The target is an HTH hxlR-type domain-containing protein from Bacteroidota.

Target sequence: MRHTYHDIECCAAKVALDQISGKWKPIIIFHLSAGPRRFSELWREIPRVSKKVMLEQLRQLEAATLVERTVHNGFPPEVTYHLSGKGQQLAPILQQLEQWALTHIEGVVQIS

Starting antibody Fv, numbered sequentially along each chain: VH: QVQLQQPGTDLVKPGASVKLSCKASGYIFTFLYWHWVKQRPGQGLEWIGNITLLSDIVNQNEKFKNKATLTVDKSSSTAYMHLSSLTSEDSAVYYCAITKWGIQYWGQGTTLTVSS VL: DIVMTQSQKFMSTSVGDRVSVTCKASQNVGNFLAWYQQKPGQSPKALIYSASNRHSGVPDRFTGSGSGTDFTLTISDVQSEDLTEYFCEQLGSPPSTFGGGTKLEIK

Modelled complex:
């Protein structure tokens, strides 16, 4: 069963949210909005995510064309992840969503 | 919305050290990067490095590896840059900046003068 | 380190004109490029992020374009307050690096 016609037409926002939903994808996008990262650098910045889960999240973000990999020429060759142009345009939208949550949802606080 | 407050000037002697401060007004956000940038008079801007607030990871320009040390005090919402072994080459305006989701916000800068 | 070159240190223009400031990267930086305005004695003001996105509160007359190695900041309908200095910054490869600046002057 594919999908109902009504769901597709009414739910462009849901389609966008599905590409970035979950605990880890917004956090990955946040860090990549500050510039490219090697996998180990990104993994170090996101405590408590397993290597397996992180690789799967990155694969899904690549499939959504929000994240890209770049192979840098040199010795040794270096691979980094970065936001695509599409992914970079999503970042300020996520900032606004964060600000809305800080304003309207009780218990959204930073504890340090 | 975030405003960054830096002291306007600091005067130090050659060979000394200095700790420059950058205070964020209001609430500290977990998802931001604190940057430091140097501008000598009549010259361009040089990126010194950043620190991620959540993980305390420092990314630093190799040129400044032995000159600058970056820290953050989360309880006071203040970033610090320690500059050591000061020379006249260190006289500059030092800016702090933050990036949130790739968007930049700058402090007003501290003018550091290294003079005997 | 990626060298960012703004080949024209000074450019002459008139109020109401259209002017373009260029920035060239020594290596491909994708669209990780920012533009700043800096008036004498003031901190940099962010104009453009990600090569082409205007920062909040920046007038429509400022337009960023380009990708890869060649980038342009275009100011249409130049105003007197625009006659100041402009810098590019690449964020695509650490360390981040800045162009040397371009100062717009009255013709």
């Amino acid at each position: 069963m594919r999908h109902t016609y009504h769901d597709i037409e009414c739910c462009a926002a849901k389609v966008a949210l599905d590409q970035i939903s979950g605990k880890w994808k917004p956090i990955i996008i946040f860090h990549l909005s500050a510039g490219p990262r090697r996998f180990s650098e990104l993994w170090r910045e996101i405590p408590r995510v397993s290597k397996k889960v992180m690789l799967e999240q990155l694969r899904q973000l690549e499939a959504a064309t929000l994240v890209e990999r770049t192979v840098h020429n040199g010795f040794p060759p270096e691979v980094t992840y970065h936001l695509s142009g599409k992914g970079q345009q999503l970042a300020p939208i996520l900032q606004q969503l964060e600000q809305w949550a800080l304003t309207h949802i009780e218990g959204v606080v930073q504890i340090s | 919305q975030v405003q960054l407050q830096q002291p306007g000037t600091d005067l130090v002697k050659p060979g000394a050290s200095v700790k420059l401060s950058c205070k964020a007004s209001g609430y500290i956000f977990t998802f931001l990067y604190w940057h430091w940038v140097k501008q000598r008079p009549g010259q361009g801007l040089e990126w010194i490095g950043n620190i991620t607030l959540l993980s305390d990871i420092v990314n630093q320009n190799e040129k400044f590896k032995n000159k600058a040390t970056l820290t953050v005090d989360k309880s006071s919402s203040t970033a610090y840059m320690h500059l050591s072994s000061l020379t006249s080459e260190d006289s500059a305006v030092y800016y702090c900046a933050i990036t949130k989701w790739g968007i930049q916000y700058w402090g007003q800068g501290t003018t550091l003068t290294v003079s005997s | 380190d990626i060298v960012m070159t703004q080949s024209q240190k000074f450019m002459s223009t008139s109020v109401g004109d259209r002017v373009s400031v260029t920035c060239k990267a020594s290596q491909n930086v994708g669209n990780f490029l920012a533009w700043y305005q800096q008036k004498p004695g003031q901190s940099p003001k962010a104009l453009i992020y990600s090569a082409s996105n205007r920062h909040s509160g920046v007038p429509d007359r400022f337009t960023g374009s380009g990708s890869g190695t060649d980038f342009t900041l275009t100011i249409s309908d130049v105003q007197s307050e625009d006659l100041t200095e402009y810098f590019c910054e690449q964020l695509g490869s650490p360390p981040s690096t800045f162009g040397g600046g371009t100062k717009l002057e009255i013709k």

All structures and binding changes here are computational predictions, unconfirmed by measurement.

## Variant 1: heavy-chain L54R

Leu54, in CDR-H2, only grazes target Glu45. With L54R, predicted affinity is about the same, and the working design, the best so far, remains the starting one. Arginine brushes target Glu45 and Pro47 but forms no salt bridge, so its charge seems to go unused.

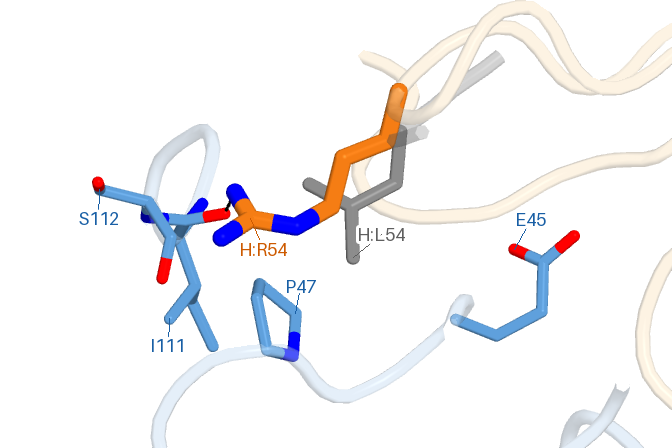
Heavy-chain L54R near target Glu45 and Pro47, with the old side chain gray, the new one orange and target residues blue. Dashes in these pictures mark polar contacts in a single prediction; some don't hold up in repeat predictions, and the text doesn't count them.

## Variant 2: heavy-chain T52P + S55G

Thr52 and Ser55 of CDR-H2 both lightly touch target Glu45. The variant underperforms in silico and is dropped. It cannot be placed reliably on the target. Proline restricts the backbone and glycine loosens it, so either could disturb the loop.

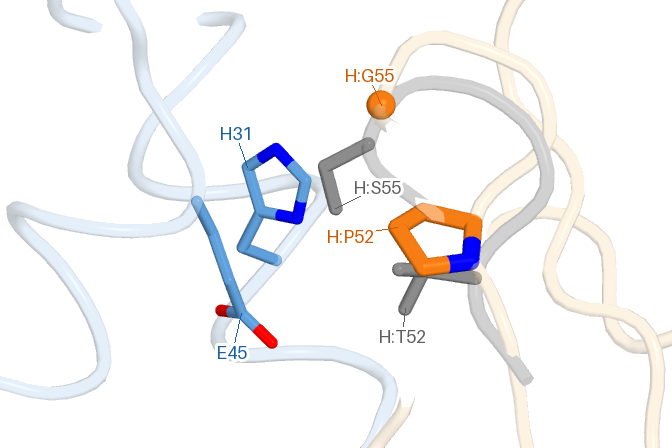
Heavy-chain T52P + S55G beside target His31 and Glu45.

## Variant 3: light-chain F32Y

Phe32, in CDR-L1, rests against target His82 and Gln88. Computed binding goes up sharply with F32Y, and this becomes the working design. Tyrosine lies against target Gly35, Pro36 and His82 and hydrogen-bonds to the backbone of target Leu32 and Leu83. The added hydroxyl probably anchors the ring by satisfying exposed backbone groups.

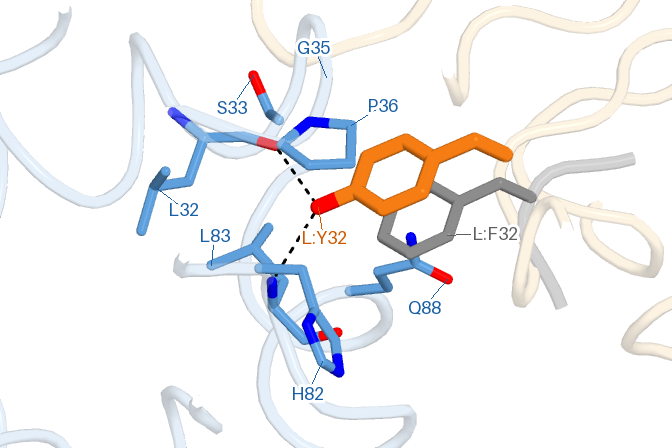
Light-chain F32Y among target Leu32, Gly35, Pro36, His82 and Leu83.

## Variant 4: light-chain Y32D + S50R

Tyr32 holds those backbone hydrogen bonds, while Ser50 of CDR-L2 sits against target Gln88. The pair is predicted to bind far more weakly and is discarded. No dependable binding position emerges. Losing the tyrosine is a plausible cause, though the bulky arginine may contribute.

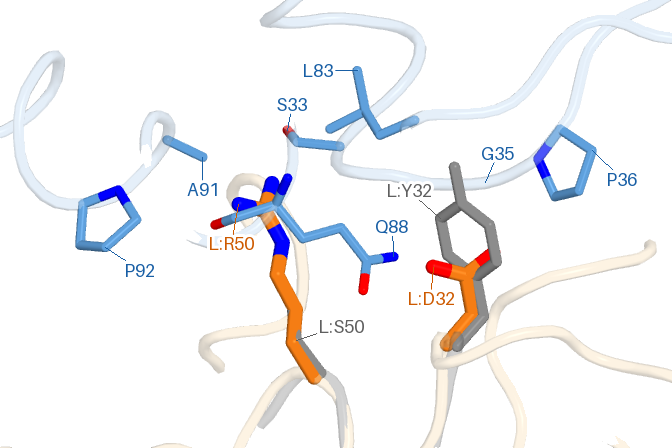
Light-chain Y32D + S50R, overlaid on the earlier pose, near target Pro36, Leu83 and Gln88.

## Variant 5: heavy-chain L32F

Leu32, in CDR-H1, makes glancing contact with target Phe30. Computed binding holds steady with L32F, so leucine stays. Phenylalanine engages Phe30 just as faintly, suggesting that extra bulk here finds little to grip. Heavy-chain Tyr33 gains a hydrogen bond to target Glu45, without evident benefit.

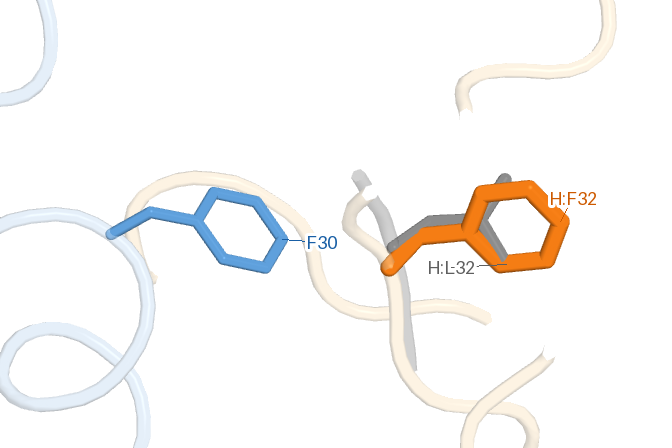
Heavy-chain L32F next to target Phe30.

## Variant 6: light-chain Y49F

Framework residue Tyr49 leans on target Pro92. Y49F is computed to be neutral and is not kept. Phenylalanine preserves the proline contact, which apparently needs no hydroxyl.

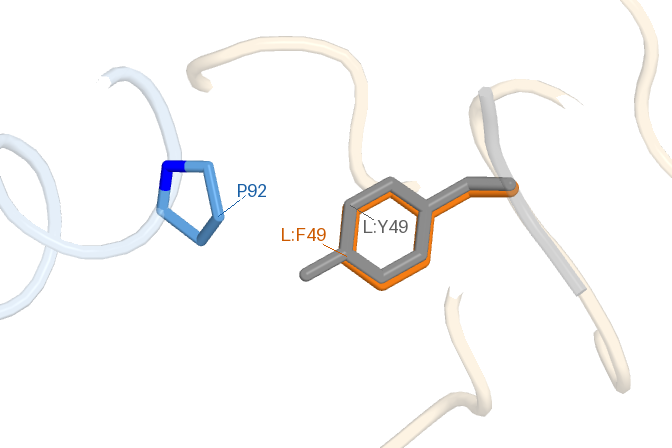
Light-chain Y49F beside target Pro92.

## Variant 7: heavy-chain I103E + light-chain N31S + N53T

Heavy-chain Ile103 contacts target Pro92. Light-chain Asn31 skims target Gly85 and Gln88, and light-chain Asn53 hydrogen-bonds to target Gln89. Predicted affinity hardly moves, and the working design stands.

Glu103 hydrogen-bonds to target Gln95, while Ser31 and Thr53 touch the target only lightly. Heavy-chain Asn59 gains a bond to target Arg44, but heavy-chain Gly102 loses one to target Ser33. Gains and losses may cancel.

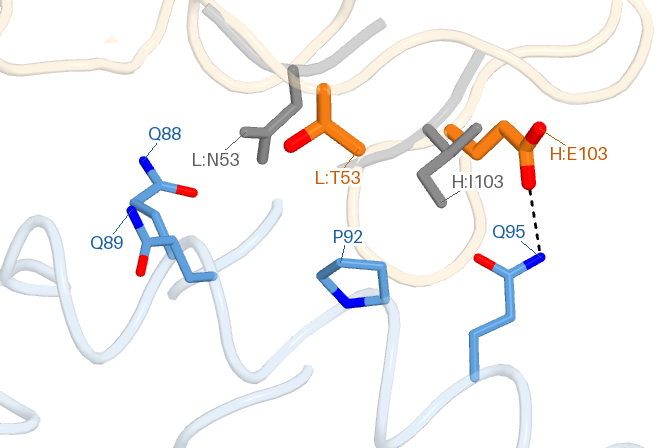
Heavy-chain I103E and light-chain N53T near target Gln89, Pro92 and Gln95.

## Variant 8: heavy-chain W101M + G102Y

In CDR-H3, Trp101 nestles among target Ile29, Phe30, Ala91, Leu94 and Gln95 and hydrogen-bonds to Glu98. The Gly102 backbone bonds to target Ser33. The variant performs comparably in silico and is not adopted.

Met101 still reaches target Phe30, Ala91 and Gln95 and adds Ser33, while Tyr102 makes only faint contact. The hydrogen bonds disappear, yet a long, flexible hydrophobic side chain may fill enough of the pocket in this pairing.

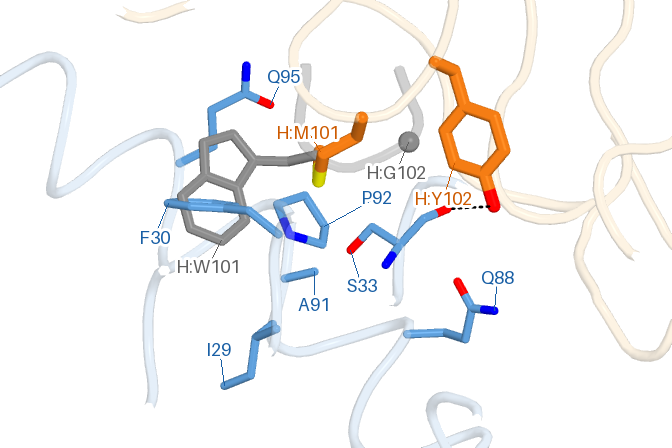
Heavy-chain W101M + G102Y among target Phe30, Ser33, Ala91 and Gln95.

## Variant 9: heavy-chain K100W

Lys100, in CDR-H3, forms a salt bridge with target Glu98. K100W is computed to be favorable and enters the working design. Tryptophan lies along target Gln95 and Gln99, hydrogen-bonds to Glu98 and makes a backbone hydrogen bond with Gln95. A ring that covers helix surface while still donating a hydrogen bond seems worth more than the charge pair.

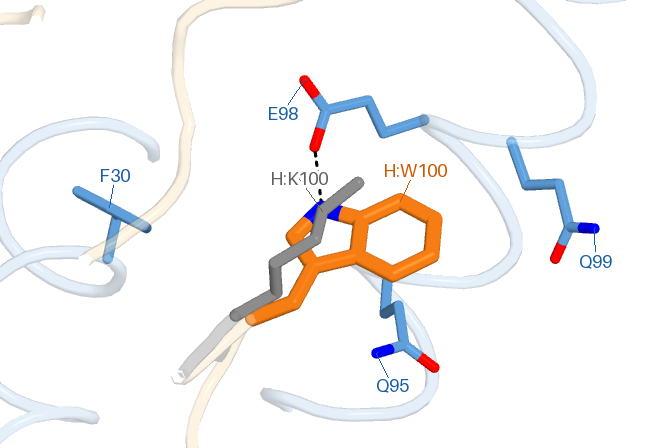
Heavy-chain K100W with target Gln95, Glu98 and Gln99.

## Variant 10: heavy-chain F29L + Y33H

In CDR-H1, Phe29 touches target Leu102. Tyr33 lies against target Phe30, His31 and Ala34 and hydrogen-bonds to His31, Arg37 and Glu45. Predicted affinity is lower, so neither swap is kept. Leu29 makes no lasting contact, and His33 retains Phe30 and Ala34 but none of the hydrogen bonds. Both replacements may be too short.

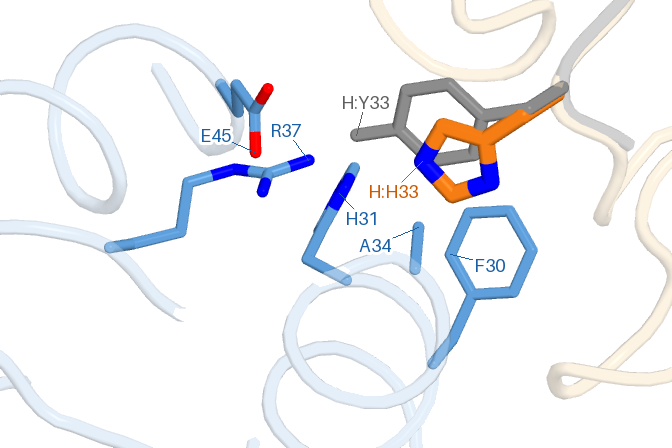
Heavy-chain Y33H facing target Phe30, His31, Ala34, Arg37 and Glu45.

## Variant 11: heavy-chain Y27R + Y33R + light-chain S50R

Heavy-chain Tyr27 contacts target Leu102 and hydrogen-bonds to Gln99, heavy-chain Tyr33 holds the network just described, and light-chain Ser50 meets target Gln88. Computed binding goes down steeply, and the variant is set aside.

Arg27 shifts to target Leu102 and Gln110, and Arg50 still meets Gln88. Arg33 forms a salt bridge with target Glu45 but sits close to target Arg37. Repulsion there could outweigh the bridge, although no swap is tested alone.

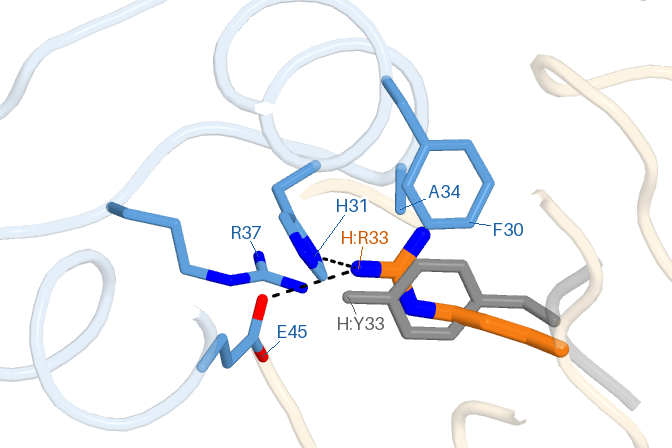
Heavy-chain Y33R with target His31, Arg37 and Glu45.

## Variant 12: heavy-chain F31I + T52I

Phe31 rests on target Ile27, Phe30 and Glu98, while Thr52 just reaches target Phe30 and His31. The variant outperforms the working design in silico and replaces it. Ile31 keeps the same partners, and Ile52 settles against target Glu45, though heavy-chain Leu54 and Ser55 lose contacts. Isoleucine may fit more snugly at either site, but the contacts do not clearly explain the gain.

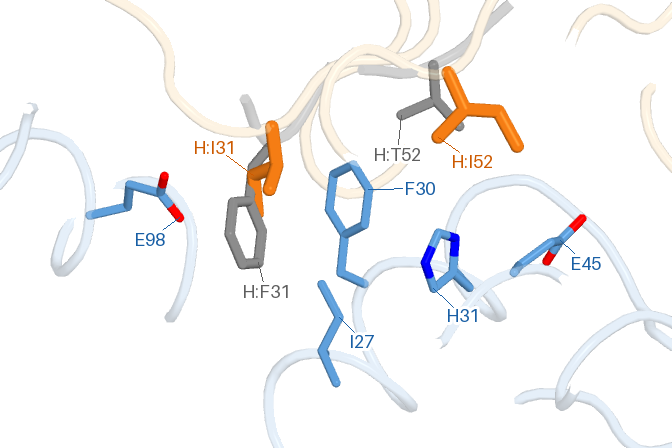
Heavy-chain F31I + T52I near target Ile27, Phe30, Glu45 and Glu98.

## Variant 13: light-chain G30Y

Gly30, in CDR-L1, has no consistent contact with the target. G30Y leaves predicted affinity essentially level and is not taken up here. Tyrosine spreads over target Pro36, Thr70, Thr80 and His82, and light-chain Asn31 gains a bond to the target Leu83 backbone. Why this added contact brings no benefit is unclear.

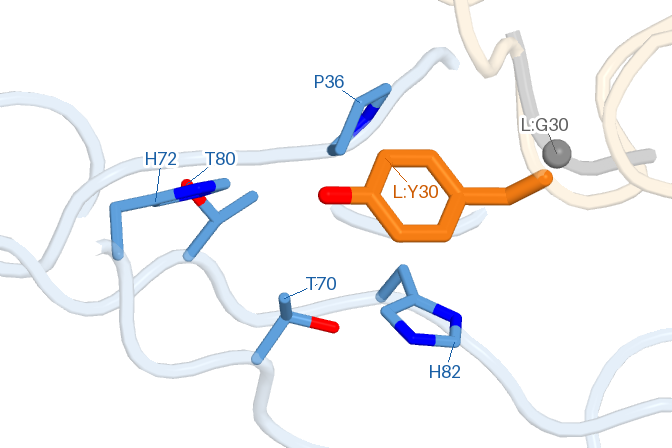
Light-chain G30Y beside target Pro36, Thr70, Thr80 and His82.

## Variant 14: heavy-chain W101V

Trp101 fills the pocket lined by target Pro26, Ile29, Phe30, Ala91, Leu94 and Gln95 and bonds to Glu98. W101V is computed to be strongly unfavorable, so tryptophan stays. Valine reaches only target Ala91 and Pro92, and heavy-chain Trp100 and Gly102 lose their backbone hydrogen bonds. Unlike methionine, it is probably too short to occupy the pocket and seat the loop.

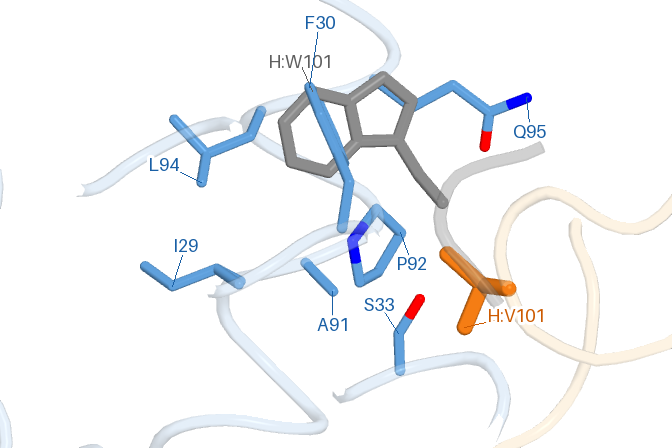
Heavy-chain W101V among target Ile29, Phe30, Ala91, Pro92 and Leu94.

## Variant 15: heavy-chain Y105K

Tyr105, in CDR-H3, hydrogen-bonds to target Gln95. With Y105K the antibody is predicted to bind more weakly, and the swap is dropped. Lysine finds no stable partner, and the backbone bonds of heavy-chain Trp100 and Gly102 again vanish. The tyrosine may help brace the loop against the target.

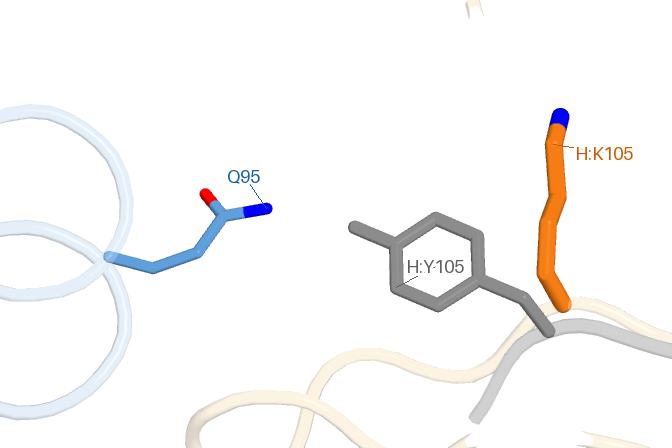
Heavy-chain Y105K near target Gln95.

## Variant 16: light-chain N31Y + Y32D

Asn31 brushes target Gln88. Tyr32 bonds to the backbone of target Leu32 and Leu83 and contacts Ala34, Gly35, Pro36 and His82. Predicted affinity is much lower, and the working design is unchanged. Tyr31 makes no persistent contact, and Asp32 keeps only Pro36. Both variants carrying Y32D fare very poorly, suggesting that a short, charged side chain cannot replace this ring, though the swap is never isolated.

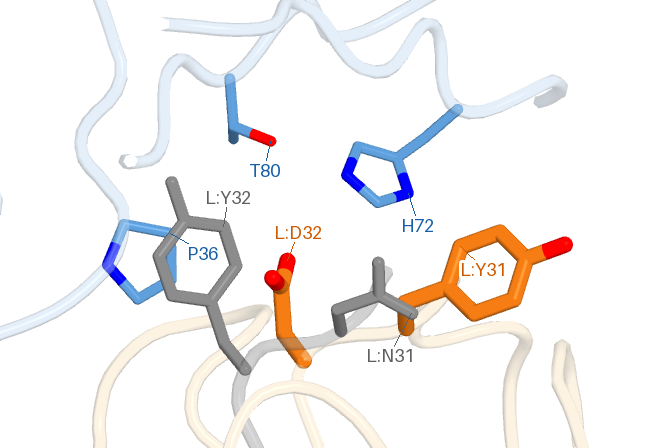
Light-chain N31Y + Y32D near target Pro36, His72 and Thr80, with the earlier binder overlaid on the new pose.

## Variant 17: heavy-chain I57N + W100H + light-chain G30Y

Heavy-chain Ile57 rests against target Arg44 and Glu45. Heavy-chain Trp100 lies along target Gln95, Glu98 and Gln99, with a backbone bond to Gln95, and light-chain Gly30 has no regular partner. The combination is predicted to bind more tightly and becomes the working design.

Asn57 keeps both neighbors and hydrogen-bonds to Glu45, as heavy-chain Ser55 now does too. His100 touches target Phe30 and bonds to Gln95 and Glu98, while Tyr30 covers target Pro36, Thr70 and His82. G30Y alone is neutral, so the heavy-chain swaps may matter more, but their shares cannot be separated.

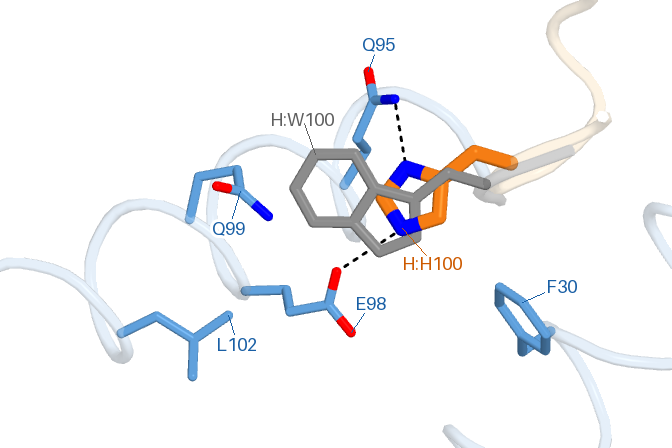
Heavy-chain W100H with target Phe30, Gln95 and Glu98.

## Variant 18: heavy-chain S55R

Ser55 hydrogen-bonds to target Glu45. Computed binding goes down with S55R, and serine is retained. Arginine lies against target Pro47 instead of pairing with Glu45, while heavy-chain Ile52 loses Glu45 and heavy-chain Asn57 loses target Arg44. The long side chain probably disrupts a close fit around the glutamate.

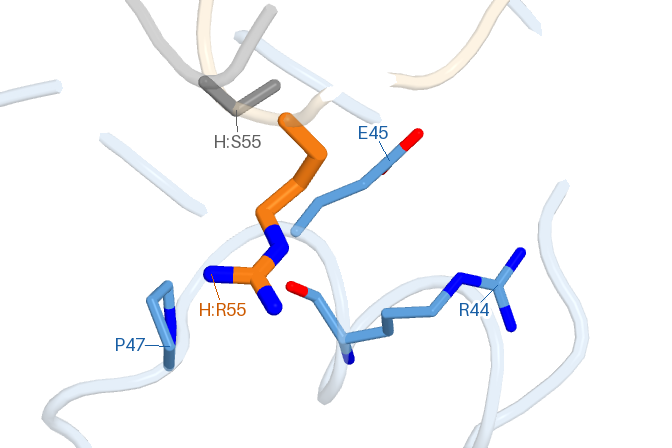
Heavy-chain S55R near target Arg44, Glu45 and Pro47.

## What the predictions favor

The best design is variant 17, which carries heavy-chain F31I + T52I + I57N + K100H and light-chain G30Y + F32Y. It is predicted to bind far more tightly than the start, with a confidently modelled interface.

Final sequence: VH: QVQLQQPGTDLVKPGASVKLSCKASGYIFTILYWHWVKQRPGQGLEWIGNIILLSDNVNQNEKFKNKATLTVDKSSSTAYMHLSSLTSEDSAVYYCAITHWGIQYWGQGTTLTVSS VL: DIVMTQSQKFMSTSVGDRVSVTCKASQNVYNYLAWYQQKPGQSPKALIYSASNRHSGVPDRFTGSGSGTDFTLTISDVQSEDLTEYFCEQLGSPPSTFGGGTKLEIK

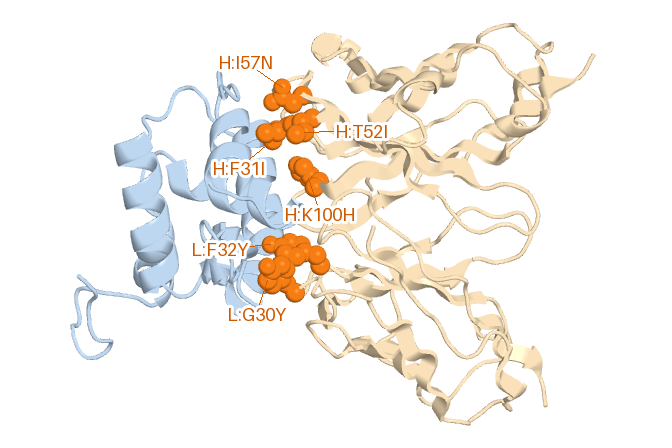
The whole final complex, with the target pale blue, the binder pale orange and side chains that differ from the start as orange spheres.

The predictions favor a tyrosine at light-chain 32, reaching the backbone of target Leu32 and Leu83, and a large hydrophobic residue at heavy-chain 101, filling the pocket around target Phe30, Ala91 and Leu94. At heavy-chain 100 they favor a hydrogen-bonding ring, tryptophan or histidine, facing target Gln95 and Glu98. Tyrosine is worth keeping at heavy-chain 105, beside Gln95, and probably at heavy-chain 33, beside target His31 and Arg37. Target Glu45 appears to suit small polar partners at heavy-chain 55 and 57, with isoleucine alongside at 52.

They argue against valine at heavy-chain 101, lysine at 105 and arginine at 55. On evidence from combined swaps, they also discourage aspartate at light-chain 32, positive charge near target Arg37, and proline with glycine in CDR-H2. Extra charge or extra contact alone does not reliably raise predicted affinity.